The starting design was a 69-residue minibinder set against a 4,5-dioxygenase from Cyanophyceae. Its second and third strands lay along a long target loop, while its C-terminal tail reached toward a group of histidines on the target's strands.

Target sequence: MEFQSISLIKGYHAHIYYDEATFEQAKVLCETAGKEFSVTVGRLHRKPVGPHPCWSCQLAFDCDRPADLLSWLALNRRGLTILIHPLTGNDILDHTAYASWMGQPENLKLEVLK

Starting design: MISREAVIEIYRRILSGEEAVSVIPVRSEEEAERVSRRVKEVAREEGLHGLRAEADEVDGERVDDVGLL

The binder's Val21, Asp56 and Asp65 gathered around Arg43 in that target loop, and its Arg52, Glu54 and Ala55 met the stretch from His45 to Gly50. Leu68 and Leu69 made the tail's contacts. All structures and effects described here came from a structure prediction model, and binding was never measured.

## Mutant 1: D65E

Asp65, on the binder's third strand, formed a salt bridge with the target's Arg43. Lengthening it to glutamate was predicted to boost binding, and D65E entered the working design.

Glu65 kept the salt bridge, packed against Arg43 and His45, and hydrogen-bonded to His45. Elsewhere in the binder, Glu57 gained a backbone hydrogen bond to Arg43, while Arg52 lost its bond to His45. The extra methylene probably let one acid reach both target side chains.

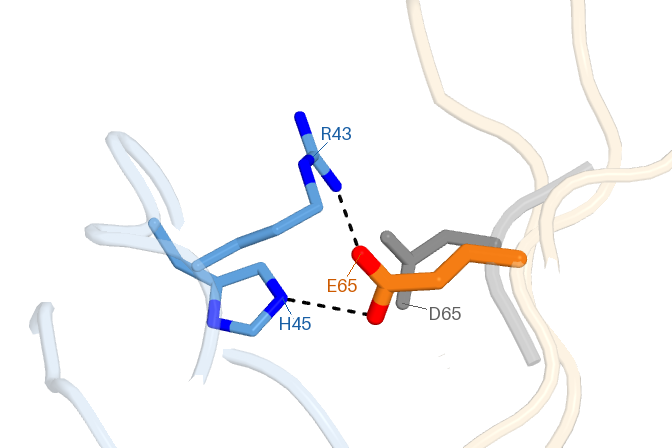
D65E beside the target's Arg43 and His45, with the old side chain in gray, the new one in orange and target residues in blue. Here and below, any dashes link polar atoms that lie close in one sampled model; the discussion ignores those that don't recur across predictions.

## Mutant 2: E65H

Histidine next replaced the binder's Glu65, which spanned the target's Arg43 and His45. This mutant was expected to be a far weaker binder. The model could not place it reliably, but a mostly neutral ring would presumably be a poor substitute for an acid beside arginine.

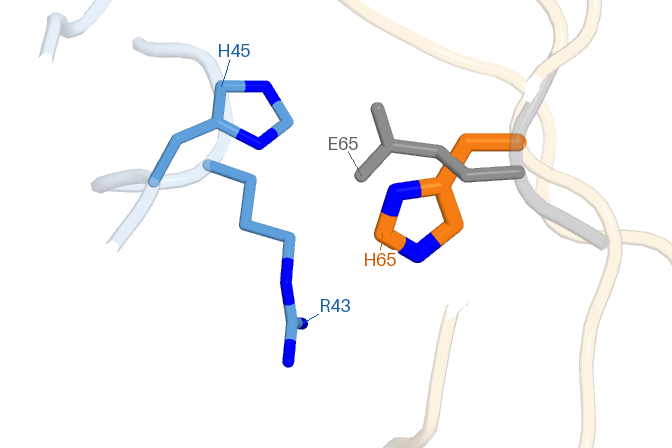
E65H with the target's Arg43 and His45.

## Mutant 3: E54L

On the binder's second strand, Glu54 rested against the target's Val49 and hydrogen-bonded to the backbone of Gly50. Leucine here was predicted to diminish binding sharply, and no dependable arrangement of the complex emerged. Leucine offers a greasy surface but cannot accept a hydrogen bond, which suggests that the polar contact mattered.

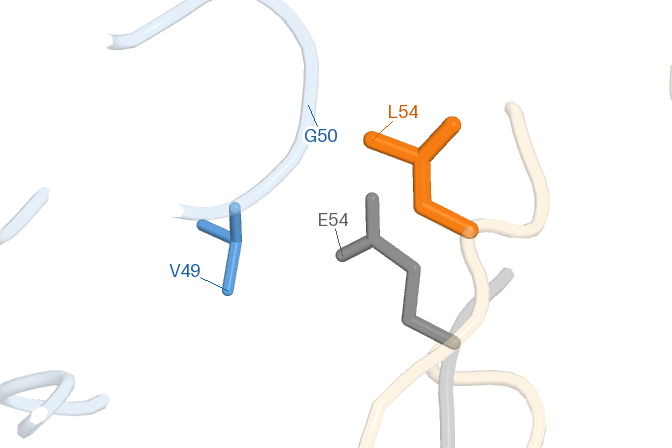
E54L next to the target's Val49 and Gly50.

## Mutant 4: A20Q

Ala20, in a binder loop, only grazed the target's Thr40, Val41 and Gly42. With glutamine in its place, the design was expected to be a much weaker binder. Its position on the target became uncertain, so no contacts explain the result, though there may have been too little room for a longer side chain.

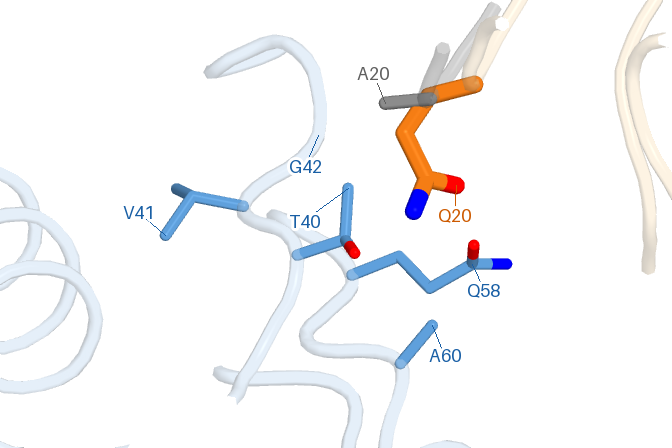
A20Q among the target's Thr40, Val41, Gly42, Gln58 and Ala60.

## Mutant 5: A55Q

Ala55, on the binder's second strand, made a backbone hydrogen bond to the target's Lys47. The change to glutamine was predicted to diminish binding greatly and left no trustworthy model of the complex. Glutamine can make the same backbone bond, so its bulk perhaps disturbed the strand's close approach.

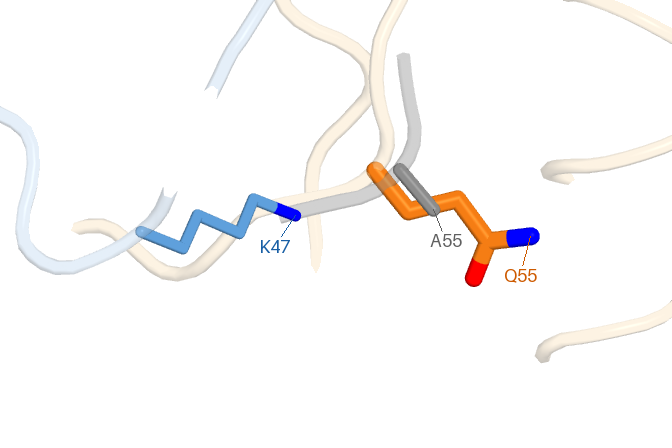
A55Q alongside the target's Lys47.

## Mutant 6: H49Q

The binder's loop residue His49 leaned on the target's Gly89. Swapping it for glutamine left predicted binding about the same. Gln49 only brushed the target's Gly89 and Asp91, suggesting that the ring's packing contributed little. The working design kept histidine.

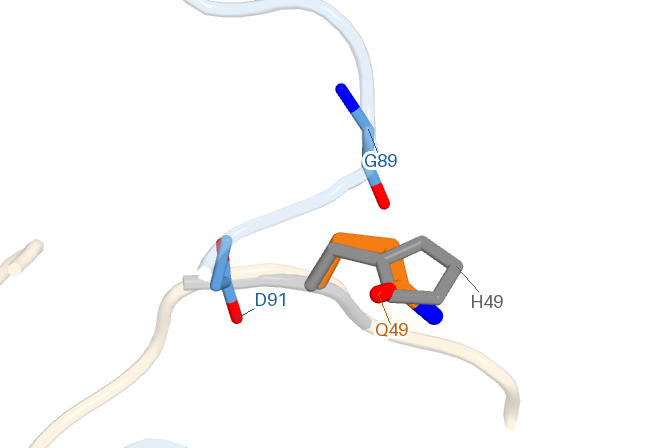
H49Q near the target's Gly89 and Asp91.

## Mutant 7: L69I

Leu69, the binder's terminal residue, made backbone hydrogen bonds to the target's His15 and His52 and nestled against Pro51, Asp91, His95 and Leu113. The isoleucine mutant was expected to bind about equally well and was not carried forward.

Ile69 retained those contacts and added a backbone bond to His95, while the binder's Asp56 gained a salt bridge to the target's Lys47. The site apparently accepted either branching pattern.

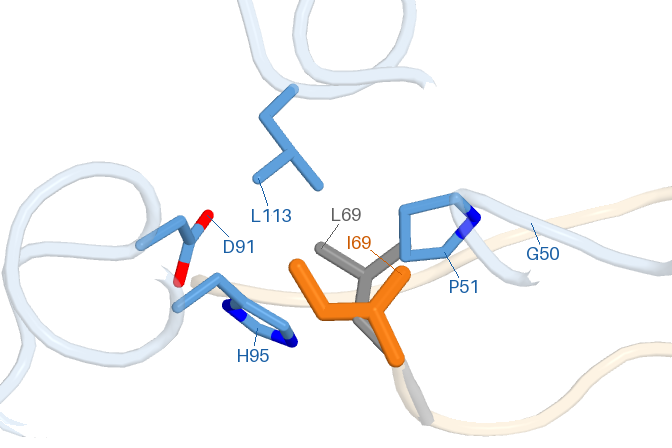
L69I with the target's Gly50, Pro51, Asp91, His95 and Leu113.

## Mutant 8: D56R

Asp56, on the binder's second strand, formed a salt bridge with the target's Arg43. Reversing its charge with arginine was predicted to diminish binding severely. The model found no convincing placement, plausibly because the new positive charge faced the target's Arg43 and Lys47.

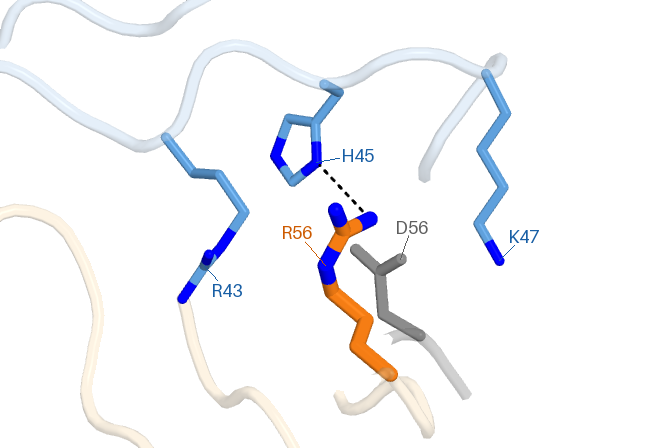
D56R beside the target's Arg43, His45 and Lys47.

## Mutant 9: V58Y

Farther along that strand, Val58 made only glancing contact with the target's Arg43. A tyrosine here was expected to make a weaker binder. The ring did pack against Arg43, so the contacts offer no clear explanation for the decline.

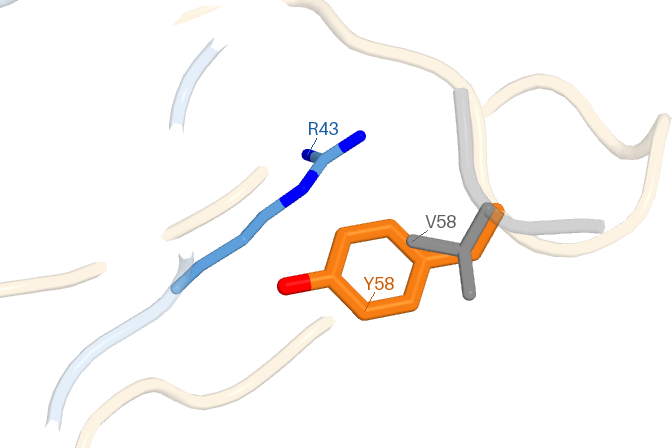
V58Y and the target's Arg43.

## Mutant 10: D56A

This mutation trimmed the binder's Asp56, a salt-bridge partner of the target's Arg43, to alanine. A far weaker binder was predicted, with no settled position on the target. Alanine adds neither bulk nor positive charge, so the aspartate itself probably supplied something important.

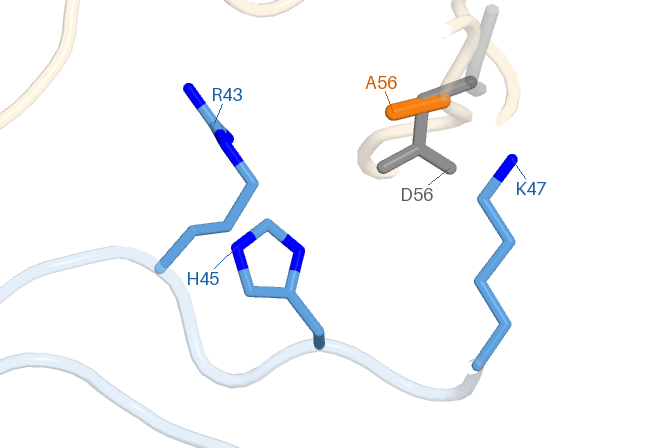
D56A near the target's Arg43, His45 and Lys47.

## Mutant 11: V21Q

Val21, in a binder loop, lay against the target's Arg43. Glutamine at this position was predicted to boost binding greatly, and V21Q joined D65E in the working design.

Gln21 hydrogen-bonded to the backbone of Arg43, which valine's side chain cannot do, and this likely anchored the target loop more precisely. Backbone hydrogen bonds also shifted elsewhere. The binder's Leu69 traded the target's His15 for His13, and the binder's Gly50 and Leu68 lost their respective bonds to Asp91 and Gln58.

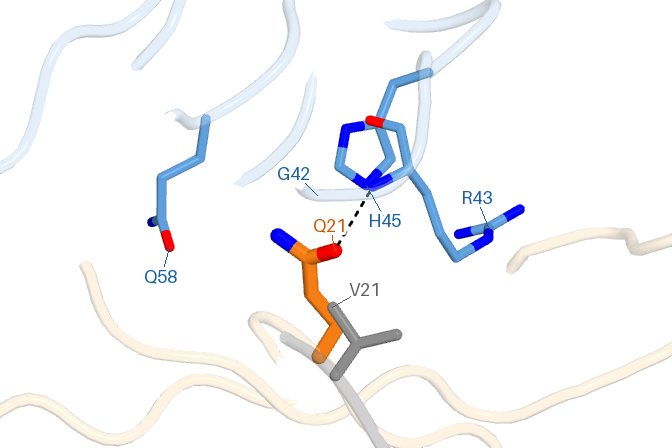
V21Q with the target's Gly42, Arg43, His45 and Gln58.

## Mutant 12: D56E

The binder's Asp56, still paired with the target's Arg43, was lengthened to glutamate. The mutation was predicted to diminish binding steeply.

Glu56 formed salt bridges with both Arg43 and Lys47, and some contacts appeared elsewhere. However, the binder's Glu57 lost its backbone bond to Arg43, and Glu65 stopped packing against that arginine. The longer acid seems to have unsettled its neighbors, implying that length mattered here as well as charge.

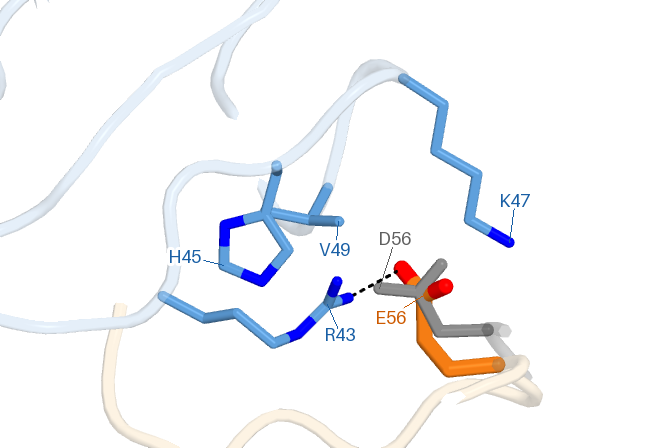
D56E among the target's Arg43, His45, Lys47 and Val49.

## Mutant 13: L69I

With Gln21 in place, the binder's Leu69 made a backbone bond to the target's His13 and touched Asp91 and Leu113. Isoleucine in this setting made no appreciable difference to predicted binding, so leucine stayed.

Ile69 made backbone bonds to the target's His15, His52 and His95 and packed against Pro51, Asp91, His95 and Leu113. The binder's Gly50 and Leu68 also regained their backbone bonds. The tail may have had several similarly favorable ways to sit.

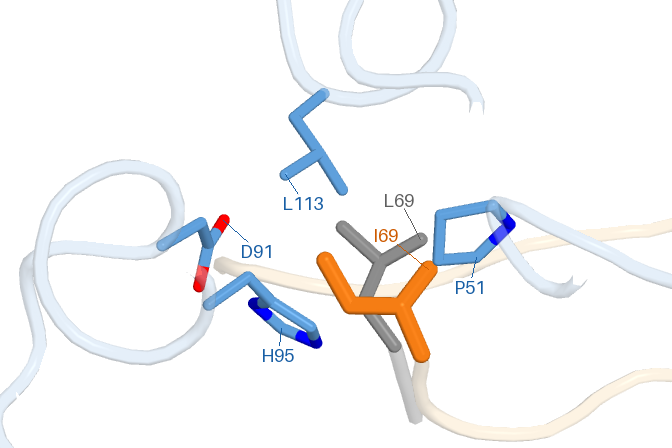
L69I beside the target's Pro51, Asp91, His95 and Leu113.

## Mutant 14: E57H

Glu57, on the binder's second strand, held the target's Arg43 through a backbone hydrogen bond. The histidine mutant was expected to be a much weaker binder.

His57 scarcely reached Arg43, and the binder's Glu65 lost its packing against Arg43 and His45 along with its hydrogen bond to His45. New contacts to the target's Lys47 and Gln58 evidently did not compensate. The mutation may have shifted the strand, which would explain how a side-chain change broke a backbone contact.

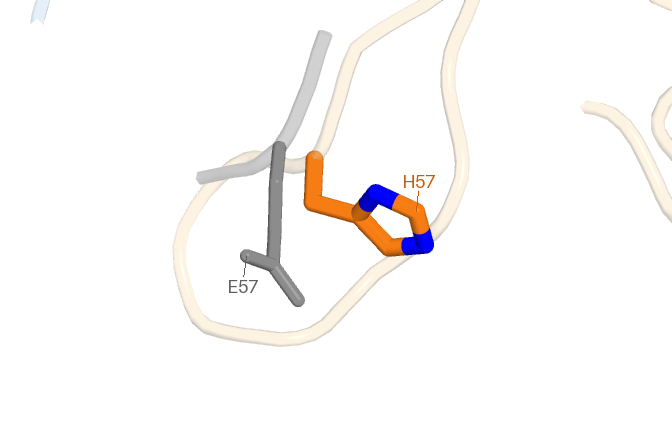
Close-up of E57H, with no target residue near enough to be drawn.

## Mutant 15: L69Y

Tyrosine replaced the binder's Leu69, which sat against the target's Asp91 and Leu113 with a backbone bond to His13. The result was expected to be a stronger binder, and L69Y was carried forward.

Tyr69 packed against the target's Gly50, Pro51, Val112 and Leu113 and made backbone bonds to His15, His52, His85 and His95. The binder's Leu68 regained its bond to Gln58 but left His13, and Arg52 came away from Val49. Since isoleucine had reached most of the same histidines without benefit, the ring's broader packing or the His85 bond was the likelier source of the gain.

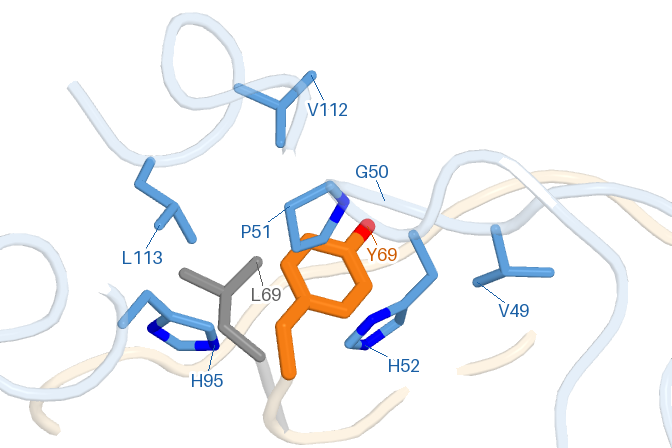
L69Y with the target's Val49, Gly50, Pro51, His52, His95, Val112 and Leu113.

## Mutant 16: E54K

The binder's Glu54, which touched the target's Val49 and hydrogen-bonded to the Gly50 backbone, became lysine. This was predicted to diminish binding markedly. Lys54 made no lasting contact with the target, and the binder's Asp56 no longer packed against Lys47. Like leucine, lysine lacks a side-chain hydrogen-bond acceptor, which could account for both results.

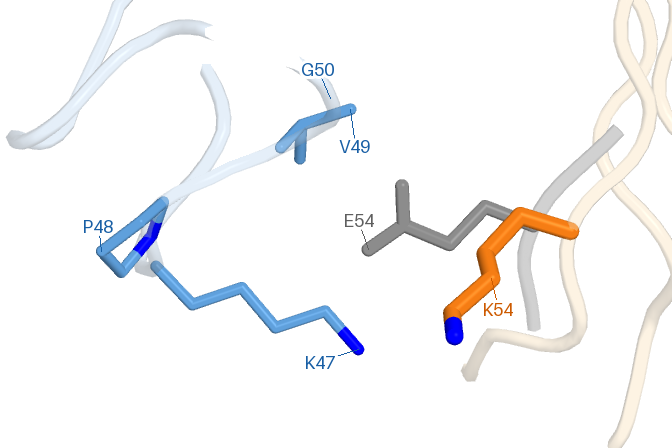
E54K near the target's Lys47, Pro48, Val49 and Gly50.

## Mutant 17: E65Y

Tyrosine took the place of the binder's Glu65, the acid engaging the target's Arg43 and His45. A far weaker binder was expected, and the model could not settle on how it sat. As with histidine, an aromatic ring probably could not stand in for a negative charge.

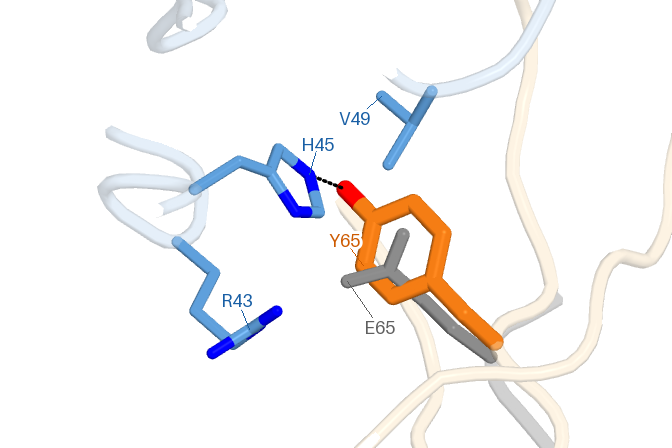
E65Y beside the target's Arg43, His45 and Val49.

## What the predictions favor

The best design overall carried V21Q/D65E/L69Y. It was expected to be a far stronger binder than the starting design, and its interface was modelled with confidence.

Final design: MISREAVIEIYRRILSGEEAQSVIPVRSEEEAERVSRRVKEVAREEGLHGLRAEADEVDGERVDEVGLY

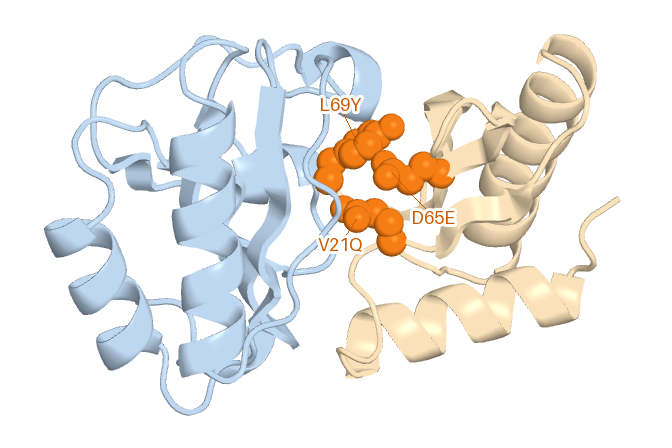
The whole final complex, with the target in pale blue, the binder in pale orange and the V21Q/D65E/L69Y side chains as orange spheres.

The predictions favor a binder that surrounds the target's Arg43 with polar groups of suitable reach. That means glutamine at position 21 for the arginine's backbone, a short aspartate at 56 for its charge, and a longer glutamate at 65 that also engages His45. Along the binder's second strand, they favor keeping Glu57, with its backbone bond to Arg43, and Glu54, which meets the target's Val49 and Gly50. At position 69, tyrosine is preferred to leucine or isoleucine, probably because it spans the target surface from Gly50 and Pro51 to Val112 and Leu113.

Binder position 49 tolerates either histidine or glutamine, but the predictions argue against replacing the small alanines at 20 and 55 with glutamine, or Val58 with tyrosine. They also weigh heavily against removing the acids at 54, 56, 57 and 65, and at 56 even against making the acid one carbon longer.